# Antibody Fv variants against a 4'-phosphopantetheinyl transferase domain-containing protein

The target is a 4'-phosphopantetheinyl transferase domain-containing protein from Candidatus Kaiserbacteria.

Target sequence: MNIGIDIVRISRVEEMLRDPVRAGEVFAPEEMTADIQTMAGRFAAKEAYFKAVGEKRDWKSVLVLKHEGGMPYLVCPEENRAKVSISHDGDYATAIVLIE

Starting Fv, numbered sequentially along each chain: VH: EVQLVESGGGLVQPGGSLRLSCAASGFTFSDDLMSWVRQAPGKGLEWVSVIASEDLIAYADSVKGRFTISRHNSKNTLYLQMNSLRAEDTAVYYCARNENFTYVWGQGTTVTVSS VL: DIVMTQSPSFLSASVGDRVTITCRASQGVSLSLAWYQQKPGKAPKLLIYAISYLASGVPSRFSGSGSGTEFTLTISSLQPEDFATYYCQQSYSLSSYTFGQGTKLEIK

This is the structural model for those sequences.
Amino acid sequence: MNIGIDIVRISRVEEMLRDPVRAGEVFAPEEMTADIQTMAGRFAAKEAYFKAVGEKRDWKSVLVLKHEGGMPYLVCPEENRAKVSISHDGDYATAIVLIE
Amino acid sequence: EVQLVESGGGLVQPGGSLRLSCAASGFTFSDDLMSWVRQAPGKGLEWVSVIASEDLIAYADSVKGRFTISRHNSKNTLYLQMNSLRAEDTAVYYCARNENFTYVWGQGTTVTVSS
Amino acid sequence: DIVMTQSPSFLSASVGDRVTITCRASQGVSLSLAWYQQKPGKAPKLLIYAISYLASGVPSRFSGSGSGTEFTLTISSLQPEDFATYYCQQSYSLSSYTFGQGTKLEIK
Repeated sequence: MNIGIDIVRISRVEEMLRDPVRAGEVFAPEEMTADIQTMAGRFAAKEAYFKAVGEKRDWKSVLVLKHEGGMPYLVCPEENRAKVSISHDGDYATAIVLIE
Repeated sequence: EVQLVESGGGLVQPGGSLRLSCAASGFTFSDDLMSWVRQAPGKGLEWVSVIASEDLIAYADSVKGRFTISRHNSKNTLYLQMNSLRAEDTAVYYCARNENFTYVWGQGTTVTVSS
Repeated sequence: DIVMTQSPSFLSASVGDRVTITCRASQGVSLSLAWYQQKPGKAPKLLIYAISYLASGVPSRFSGSGSGTEFTLTISSLQPEDFATYYCQQSYSLSSYTFGQGTKLEIK
């Protein structure tokens, strides 16, 4: 069982999203939305995932999606063993990933 | 229920222009990734354009500089402005919601570019 | 652009048969691989997303697998309503989405 956590300034992700090439290196199109807070949360979730697996992988080897109702989930090689929670407050987004 | 209805197709001469509309209902339009996909008669599917936000827009090489995707969030409407039309642009044009691999496709609108 | 090549382009099979359609990408697409079904005169319908995830309302006889550059769609027991054209699609980056050329499946 491994745990990763990350915190990111929302403005950092907002700046990255102004460059489609750079955004496309990190996010699959199906992860993209106009809601900057959501995108910052997804970025933090990918960083937390890499910490939980213990290595940096291709950014798009994990997808951060959401169920109807808004609850986030991961599509990744660890499948349903990987769980995620995302929060934001003020200028920051944070995510925690657990791999059982 | 999520619905997408395309309109604005028709017959147009080469070099002409058309504006396609896609009316959306049943979801929060302003946040969703939206796209246009076309299908020429008897051919496969071809992606045309996608919009996630004002800063995140992309086009297929075959339409760059001629087509412009846009959205009007208060009207729940996606647009495709097609200029300098060519015979090879003849197709059924679908609008689609692609965010989160959650998809809804419209019924399509037919564009015919012919002399 | 990432070229998606489907095999076979045309397939004829009987009800009850197991059918496999293959899609090969010219470079890795990671998890960004989907399968669509399209019946004549209708819009495409999503079957499989992210390689192997079954879309809502899709019968369990459909399954997807693969990794890297090679992917498959399997129908475990073909039904009469499964005659259609099947497309794979990659969506690895915002600047390019590409579809395979399609596989037309006819039911004997």

All structures and binding outcomes here are computed, not measured.

## Side chains near target Pro29

Step 1 combines heavy L33W with heavy E99V, and the modelled interaction gets weaker than in the starting design. Heavy Leu33 rests on target Pro29, and tryptophan extends this contact to Met32. At heavy 99, glutamate grazes target Glu30, Met32, Thr33 and Lys66, whereas valine brushes only Glu30. Light Leu94 loses both Pro29 and Met32 and meets target Gly24 instead, so the bulky indole may displace a useful neighbour, although the two substitutions cannot be separated.

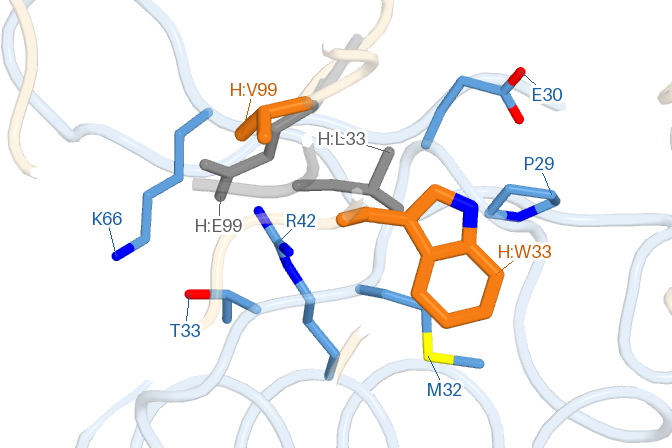
Heavy L33W and E99V with target Pro29, Glu30, Met32, Thr33 and Lys66; in the close-ups, old side chains are gray, new ones orange and target residues blue. The close-ups each come from a single predicted structure, whose polar contacts are dashed; only those that persist from model to model count as bonds in the text.

Step 2, light S93I, is predicted to be harmful. Like serine, isoleucine only skims target Pro29 and Lys60, so the added hydrophobic bulk finds little to bury. Elsewhere, heavy Leu56 loses its contact with target Leu17.

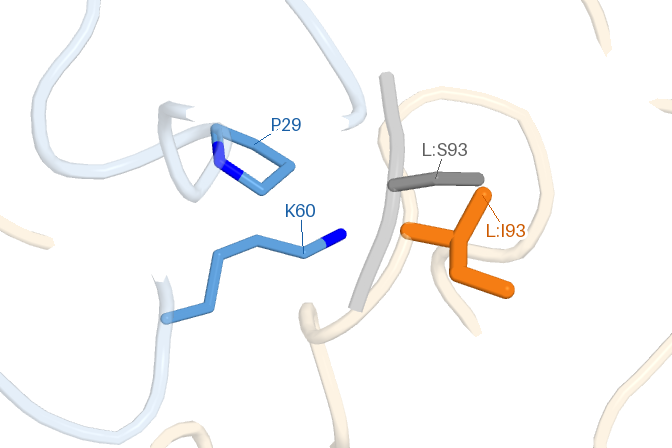
Light S93I with target Pro29 and Lys60.

Step 3 tries light S93L, and predicted affinity falls. Leucine keeps only the faint contact with target Lys60, while heavy Leu56 leaves target Leu17 and light Leu94 leaves target Pro29. Both large aliphatic residues seem to unsettle packing elsewhere without adding any of their own, and light Ser93 stays.

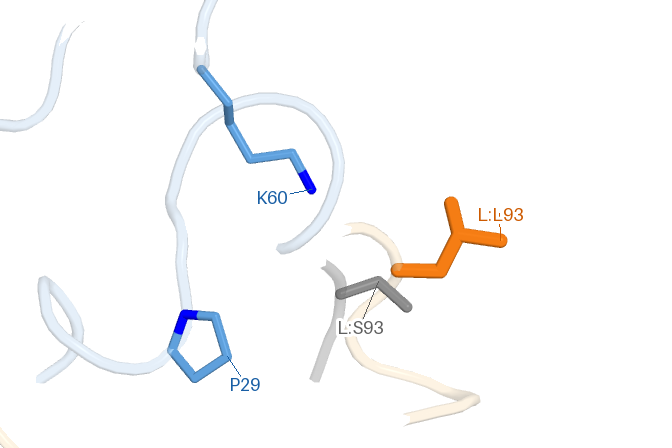
Light S93L with target Pro29 and Lys60.

## The light-chain face

Step 4 pairs light L31V with light Y92D and comes out about level in the prediction. Light Leu31 covers target Ser61, Val62, Leu63 and Val75; the shorter valine retains only the last two. Light Asp92 gives up the tyrosine's hydrogen bond to target Asp58 and its packing on Lys60, but keeps the backbone hydrogen bond to that lysine and adds a salt bridge. The charge pair may offset the losses, and the starting design remains the running best.

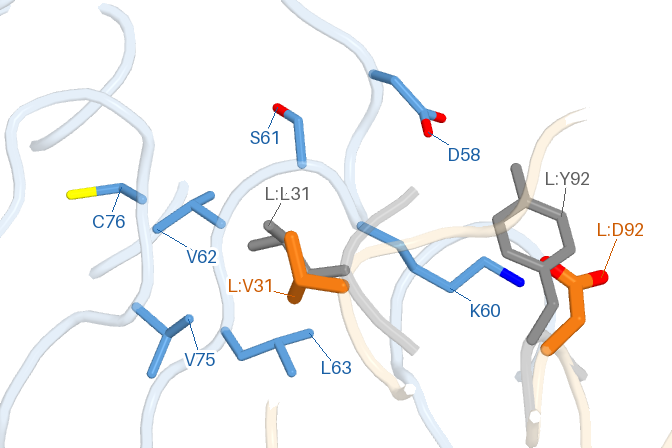
Light L31V and Y92D with target Asp58, Lys60, Ser61, Val62, Leu63 and Val75.

In step 5, light Y53R is predicted to be harmless, with no clear gain, and is not kept. Arginine lies against target Val75 as tyrosine does, presumably through its aliphatic stem, so an aromatic ring appears unnecessary here.

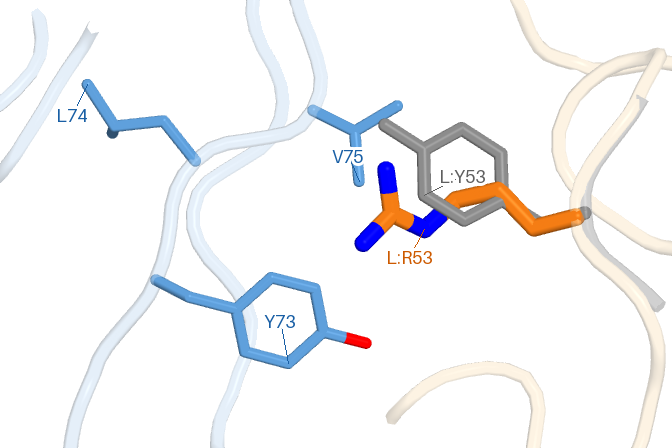
Light Y53R with target Tyr73, Leu74 and Val75.

With light Y97W in step 6, predicted affinity rises. Both residues sit against target Pro29, and light Leu94 loses its own contact with that proline. Aromatic faces stack well on proline rings, and the broader indole may cover this one more fully, though the contacts alone do not explain the gain. This design becomes the running best.

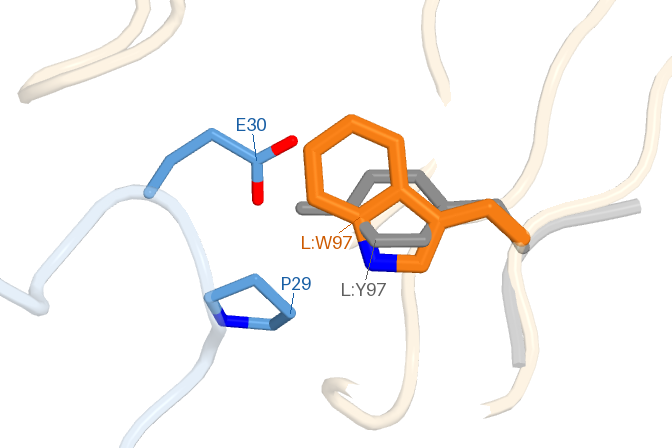
Light Y97W with target Pro29 and Glu30.

## CDR-H2 and other parts of the rim

Step 7 introduces heavy S53I and heavy D55P, which together come out behind the running best in the prediction. The partners are unchanged: heavy 53 touches target Ala34, and heavy 55 touches target Arg18. Proline, however, removes a negative charge beside the arginine and constrains the loop backbone, either of which could be costly.

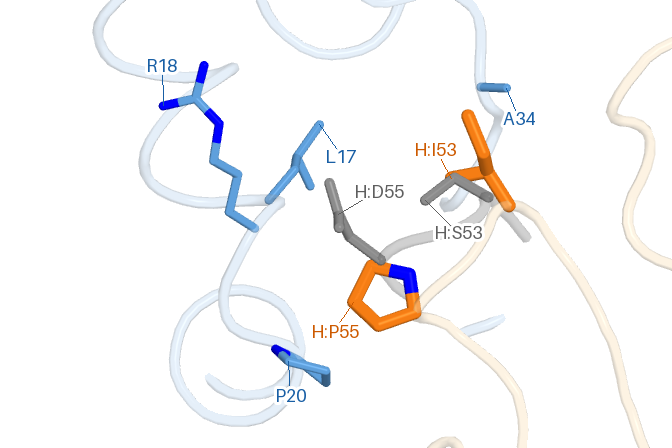
Heavy D55P and S53I with target Leu17, Arg18, Pro20 and Ala34.

Step 8 couples heavy S53I with light Y92N, giving a design that is less likely to bind, by the model. Here the isoleucine reaches target Leu17 and Thr33 as well as Ala34, but heavy Asp31 loses its backbone hydrogen bond to target Thr33, and heavy Asp55 leaves target Arg18. Light Asn92 keeps the backbone bond to target Lys60, with neither the packing of tyrosine nor the salt bridge of aspartate. Either substitution could be responsible.

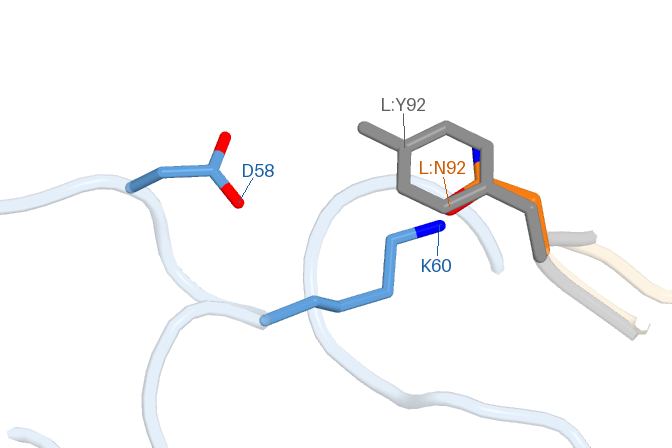
Light Y92N with target Asp58 and Lys60.

In step 9, heavy N100Q and light Y49T are jointly predicted to be harmful. In CDR-H3, the longer glutamine preserves the contact with target Leu65 and the hydrogen bond to the Lys66 backbone, but loses the asparagine's packing on Lys66 and its backbone pairing with Glu30. At framework position light 49, threonine bonds to target Glu30, whereas tyrosine reaches Tyr73. Light Ser91 also loses its bond to target Glu30, suggesting that the new polar contacts replace the original network poorly.

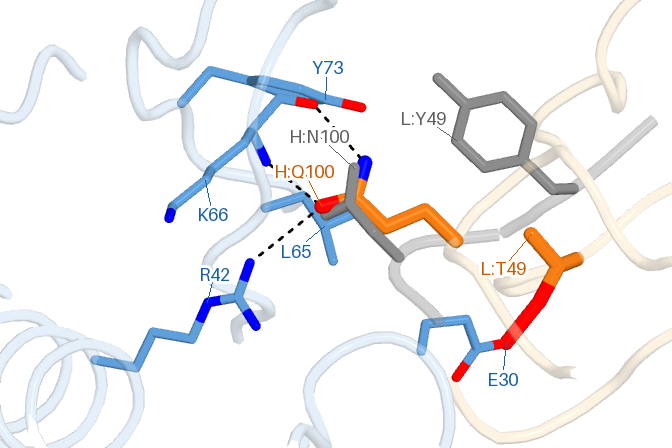
Heavy N100Q and light Y49T with target Glu30, Leu65, Lys66 and Tyr73.

Step 10 brings together heavy S53Y and light Y53N, and the modelled interaction weakens. The new heavy-chain tyrosine keeps target Ala34, lies against Leu17 and hydrogen-bonds to its backbone. Meanwhile, heavy Leu56 loses that leucine, and heavy Asp31 loses its backbone pairing with target Ala34. Light Asn53 scarcely reaches target Val75, which the longer tyrosine and arginine both cover. As in step 8, added contacts at heavy 53 coincide with losses among its neighbours.

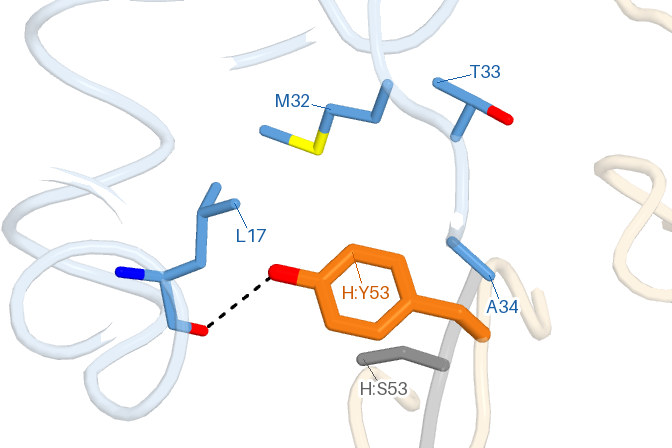
Heavy S53Y with target Leu17, Met32, Thr33 and Ala34.

For heavy S53A with heavy D55L, in step 11, predicted affinity falls sharply. Alanine still meets target Ala34, but leucine makes only glancing contact with target Arg18 and Pro20, and heavy Leu56 comes off target Leu17. As in step 7, losing the acid beside Arg18 is a plausible cause, although the serine hydroxyl is removed in both cases too. None of steps 7 to 11 is carried forward.

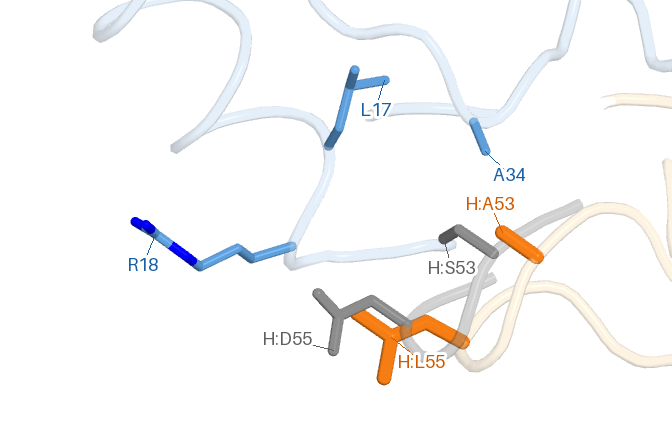
Heavy D55L and S53A with target Leu17, Arg18 and Ala34.

## CDR-L1 and the heavy-chain loops

Step 12, light L31P, comes out behind in the prediction. Proline retains target Ser61, Leu63 and Val75 but loses Val62, and adjacent light Ser30 no longer bonds to the target Lys60 backbone. Light Tyr92 and Leu94 regain target Asp58 and Pro29, respectively. Valine in step 4 also sheds Val62 and the Ser30 bond without a net predicted penalty, so proline's backbone restriction, or the absence of the accompanying salt bridge, may make the difference.

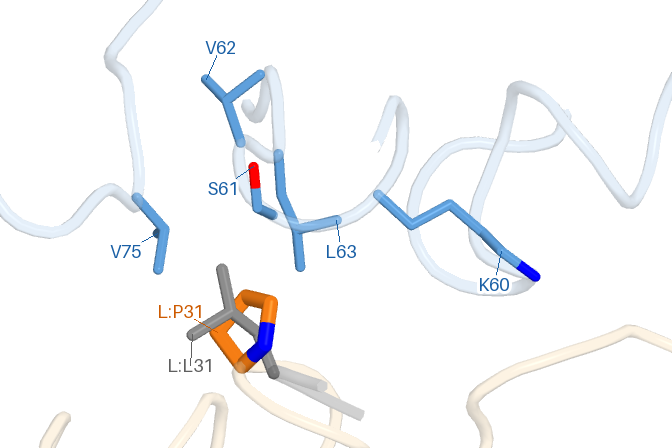
Light L31P with target Lys60, Ser61, Val62, Leu63 and Val75.

Heavy A52I, in step 13, leaves predicted affinity essentially unchanged. Isoleucine adds target Thr33 to the alanine's contact with Met32, while heavy Ser53 loses target Ala34. The exchange appears even, and the alanine stays.

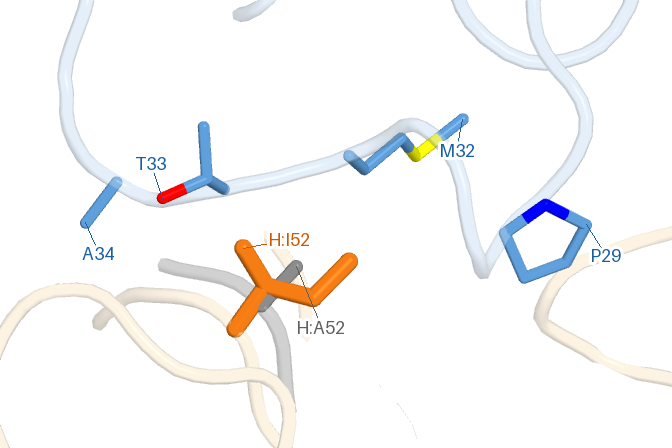
Heavy A52I with target Pro29, Met32, Thr33 and Ala34.

Step 14 combines heavy D31H with light S30Y and finishes level with the running best in the prediction. Histidine preserves the backbone hydrogen bonds to target Thr33 and Ala34, removes the like-charge approach to Asp35 and bonds to that residue's backbone. Light Tyr30 trades the serine's bond to the target Lys60 backbone for one to Asp58, and leans on both residues. These attractive-looking contacts do not explain the lack of gain, and neither substitution is kept.

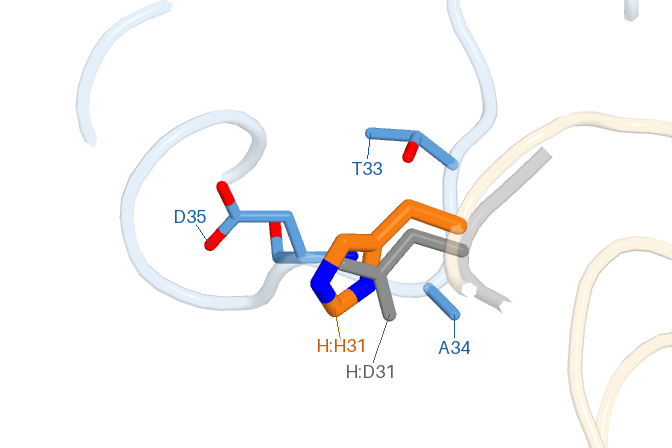
Heavy D31H with target Thr33, Ala34 and Asp35.

In step 15, heavy F101M is paired with light L31W, and the modelled interaction gets stronger. Methionine keeps the phenylalanine's contacts with target Glu30 and Leu65 but releases Leu63. Light Trp31 gives up target Val62, retains Ser61, Leu63 and Val75, extends to Cys76 and Pro77, and hydrogen-bonds to the Ser61 backbone. In addition, light Ser32 gains a bond to target Glu30, and light Leu94 returns to target Pro29. The indole seems well suited to this broad, largely nonpolar patch, and flexible methionine may make room for it, but neither is tested alone. Both enter the running best.

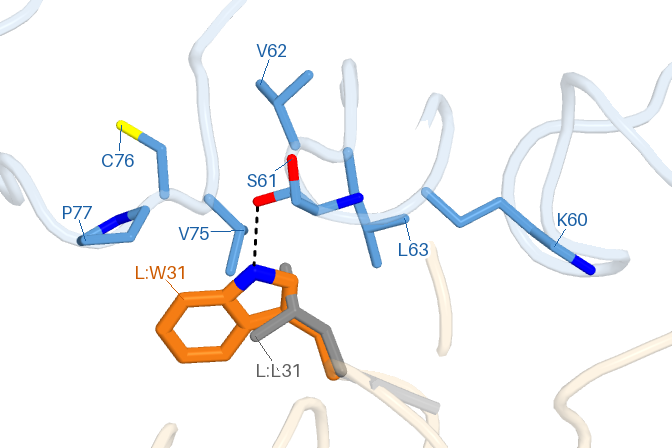
Light L31W with target Ser61, Val62, Leu63, Val75, Cys76 and Pro77.

## Around target Pro29, Glu30 and Met32

Step 16, light L94N, makes the design far less likely to bind, by the model. Leucine lies across target Pro29 and Met32; with asparagine, the complex cannot be placed reliably, so no new contacts can be described. A polar amide is probably a poor cover for these two nonpolar side chains.

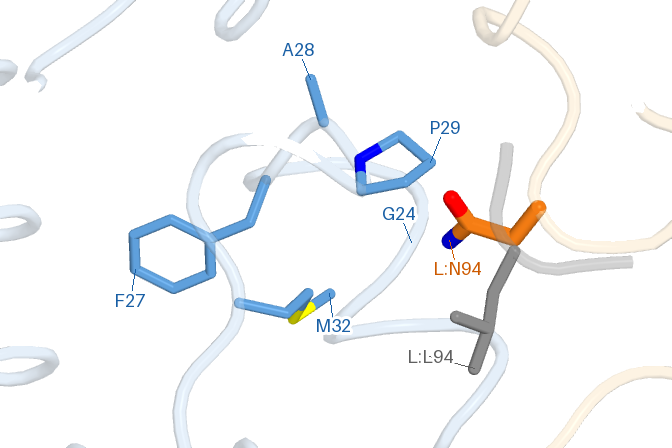
Light L94N with target Ala28, Pro29 and Met32.

With heavy L33V in step 17, predicted affinity falls. The shorter, branched valine touches target Met32 in place of Pro29. Taken with the paired tryptophan variant of step 1, this suggests that leucine has a suitable length to reach the proline without crowding its neighbours.

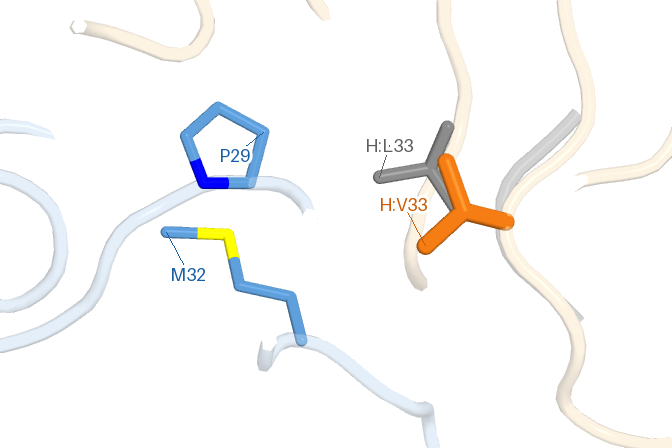
Heavy L33V with target Pro29 and Met32.

Step 18 joins light S32K and light S91N, and comes out far behind in the prediction. Both serines hydrogen-bond to target Glu30 in the running best, whereas the variant yields no trustworthy binding geometry. Lysine might seem a natural partner for glutamate, but one or both larger side chains may not fit where the small hydroxyls do. The serines are retained.

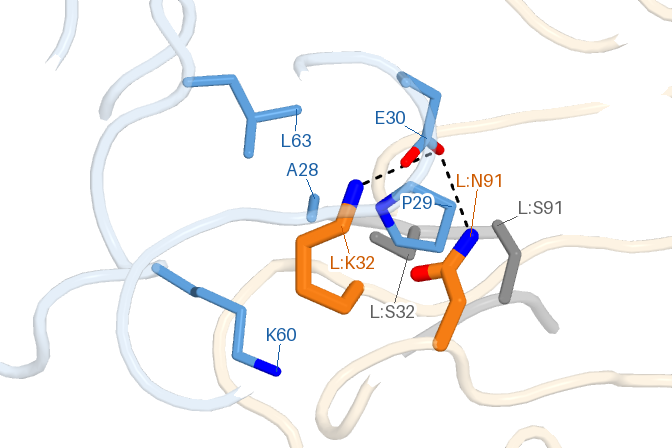
Light S32K and S91N with target Pro29, Glu30, Lys60 and Leu63.

## The resulting interface

The best design overall is that of step 15, carrying light Y97W, light L31W and heavy F101M. It comes out far ahead of the starting design in the prediction, and its interface is modelled with confidence.

Its sequence: VH: EVQLVESGGGLVQPGGSLRLSCAASGFTFSDDLMSWVRQAPGKGLEWVSVIASEDLIAYADSVKGRFTISRHNSKNTLYLQMNSLRAEDTAVYYCARNENMTYVWGQGTTVTVSS VL: DIVMTQSPSFLSASVGDRVTITCRASQGVSWSLAWYQQKPGKAPKLLIYAISYLASGVPSRFSGSGSGTEFTLTISSLQPEDFATYYCQQSYSLSSWTFGQGTKLEIK

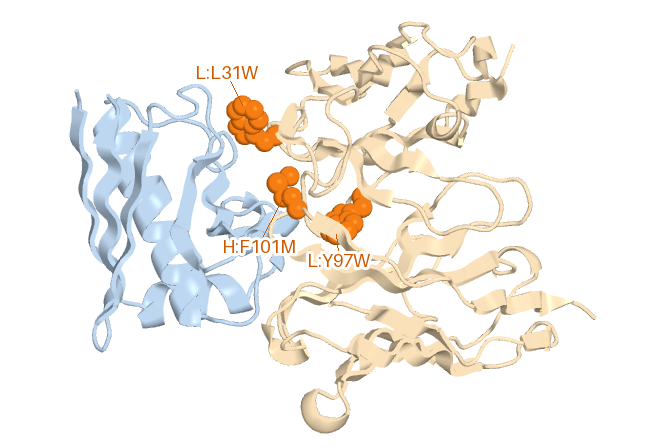
The whole final complex, with the target pale blue, the binder pale orange and side chains that differ from the start as orange spheres.

The predictions favor nonpolar cover around target Pro29, with leucine at heavy 33, tryptophan at light 97 and leucine at light 94, which also covers target Met32. They favor tryptophan at light 31 across target Leu63, Val75 and Pro77, in combination with methionine at heavy 101 against target Glu30 and Leu65. Target Glu30 appears best served by small hydroxyl donors at light 32 and 91. At the rim, the preferred design keeps heavy Asp55 in a salt bridge with target Arg18, heavy Leu56 on target Leu17 and Pro20, and backbone bonds from heavy 31 to target Thr33 and Ala34. Light 53 accepts either tyrosine or arginine against target Val75.

The predictions argue against a polar amide at light 94, bulky aliphatic residues at light 93, proline at light 31 and valine at heavy 33. From paired substitutions, they also caution against enlarging light Ser32 and Ser91 together, replacing heavy Ser53 or Asp55, and changing heavy Asn100 along with light Tyr49. Extra contacts alone do not reliably raise predicted affinity, particularly when neighbouring residues lose theirs.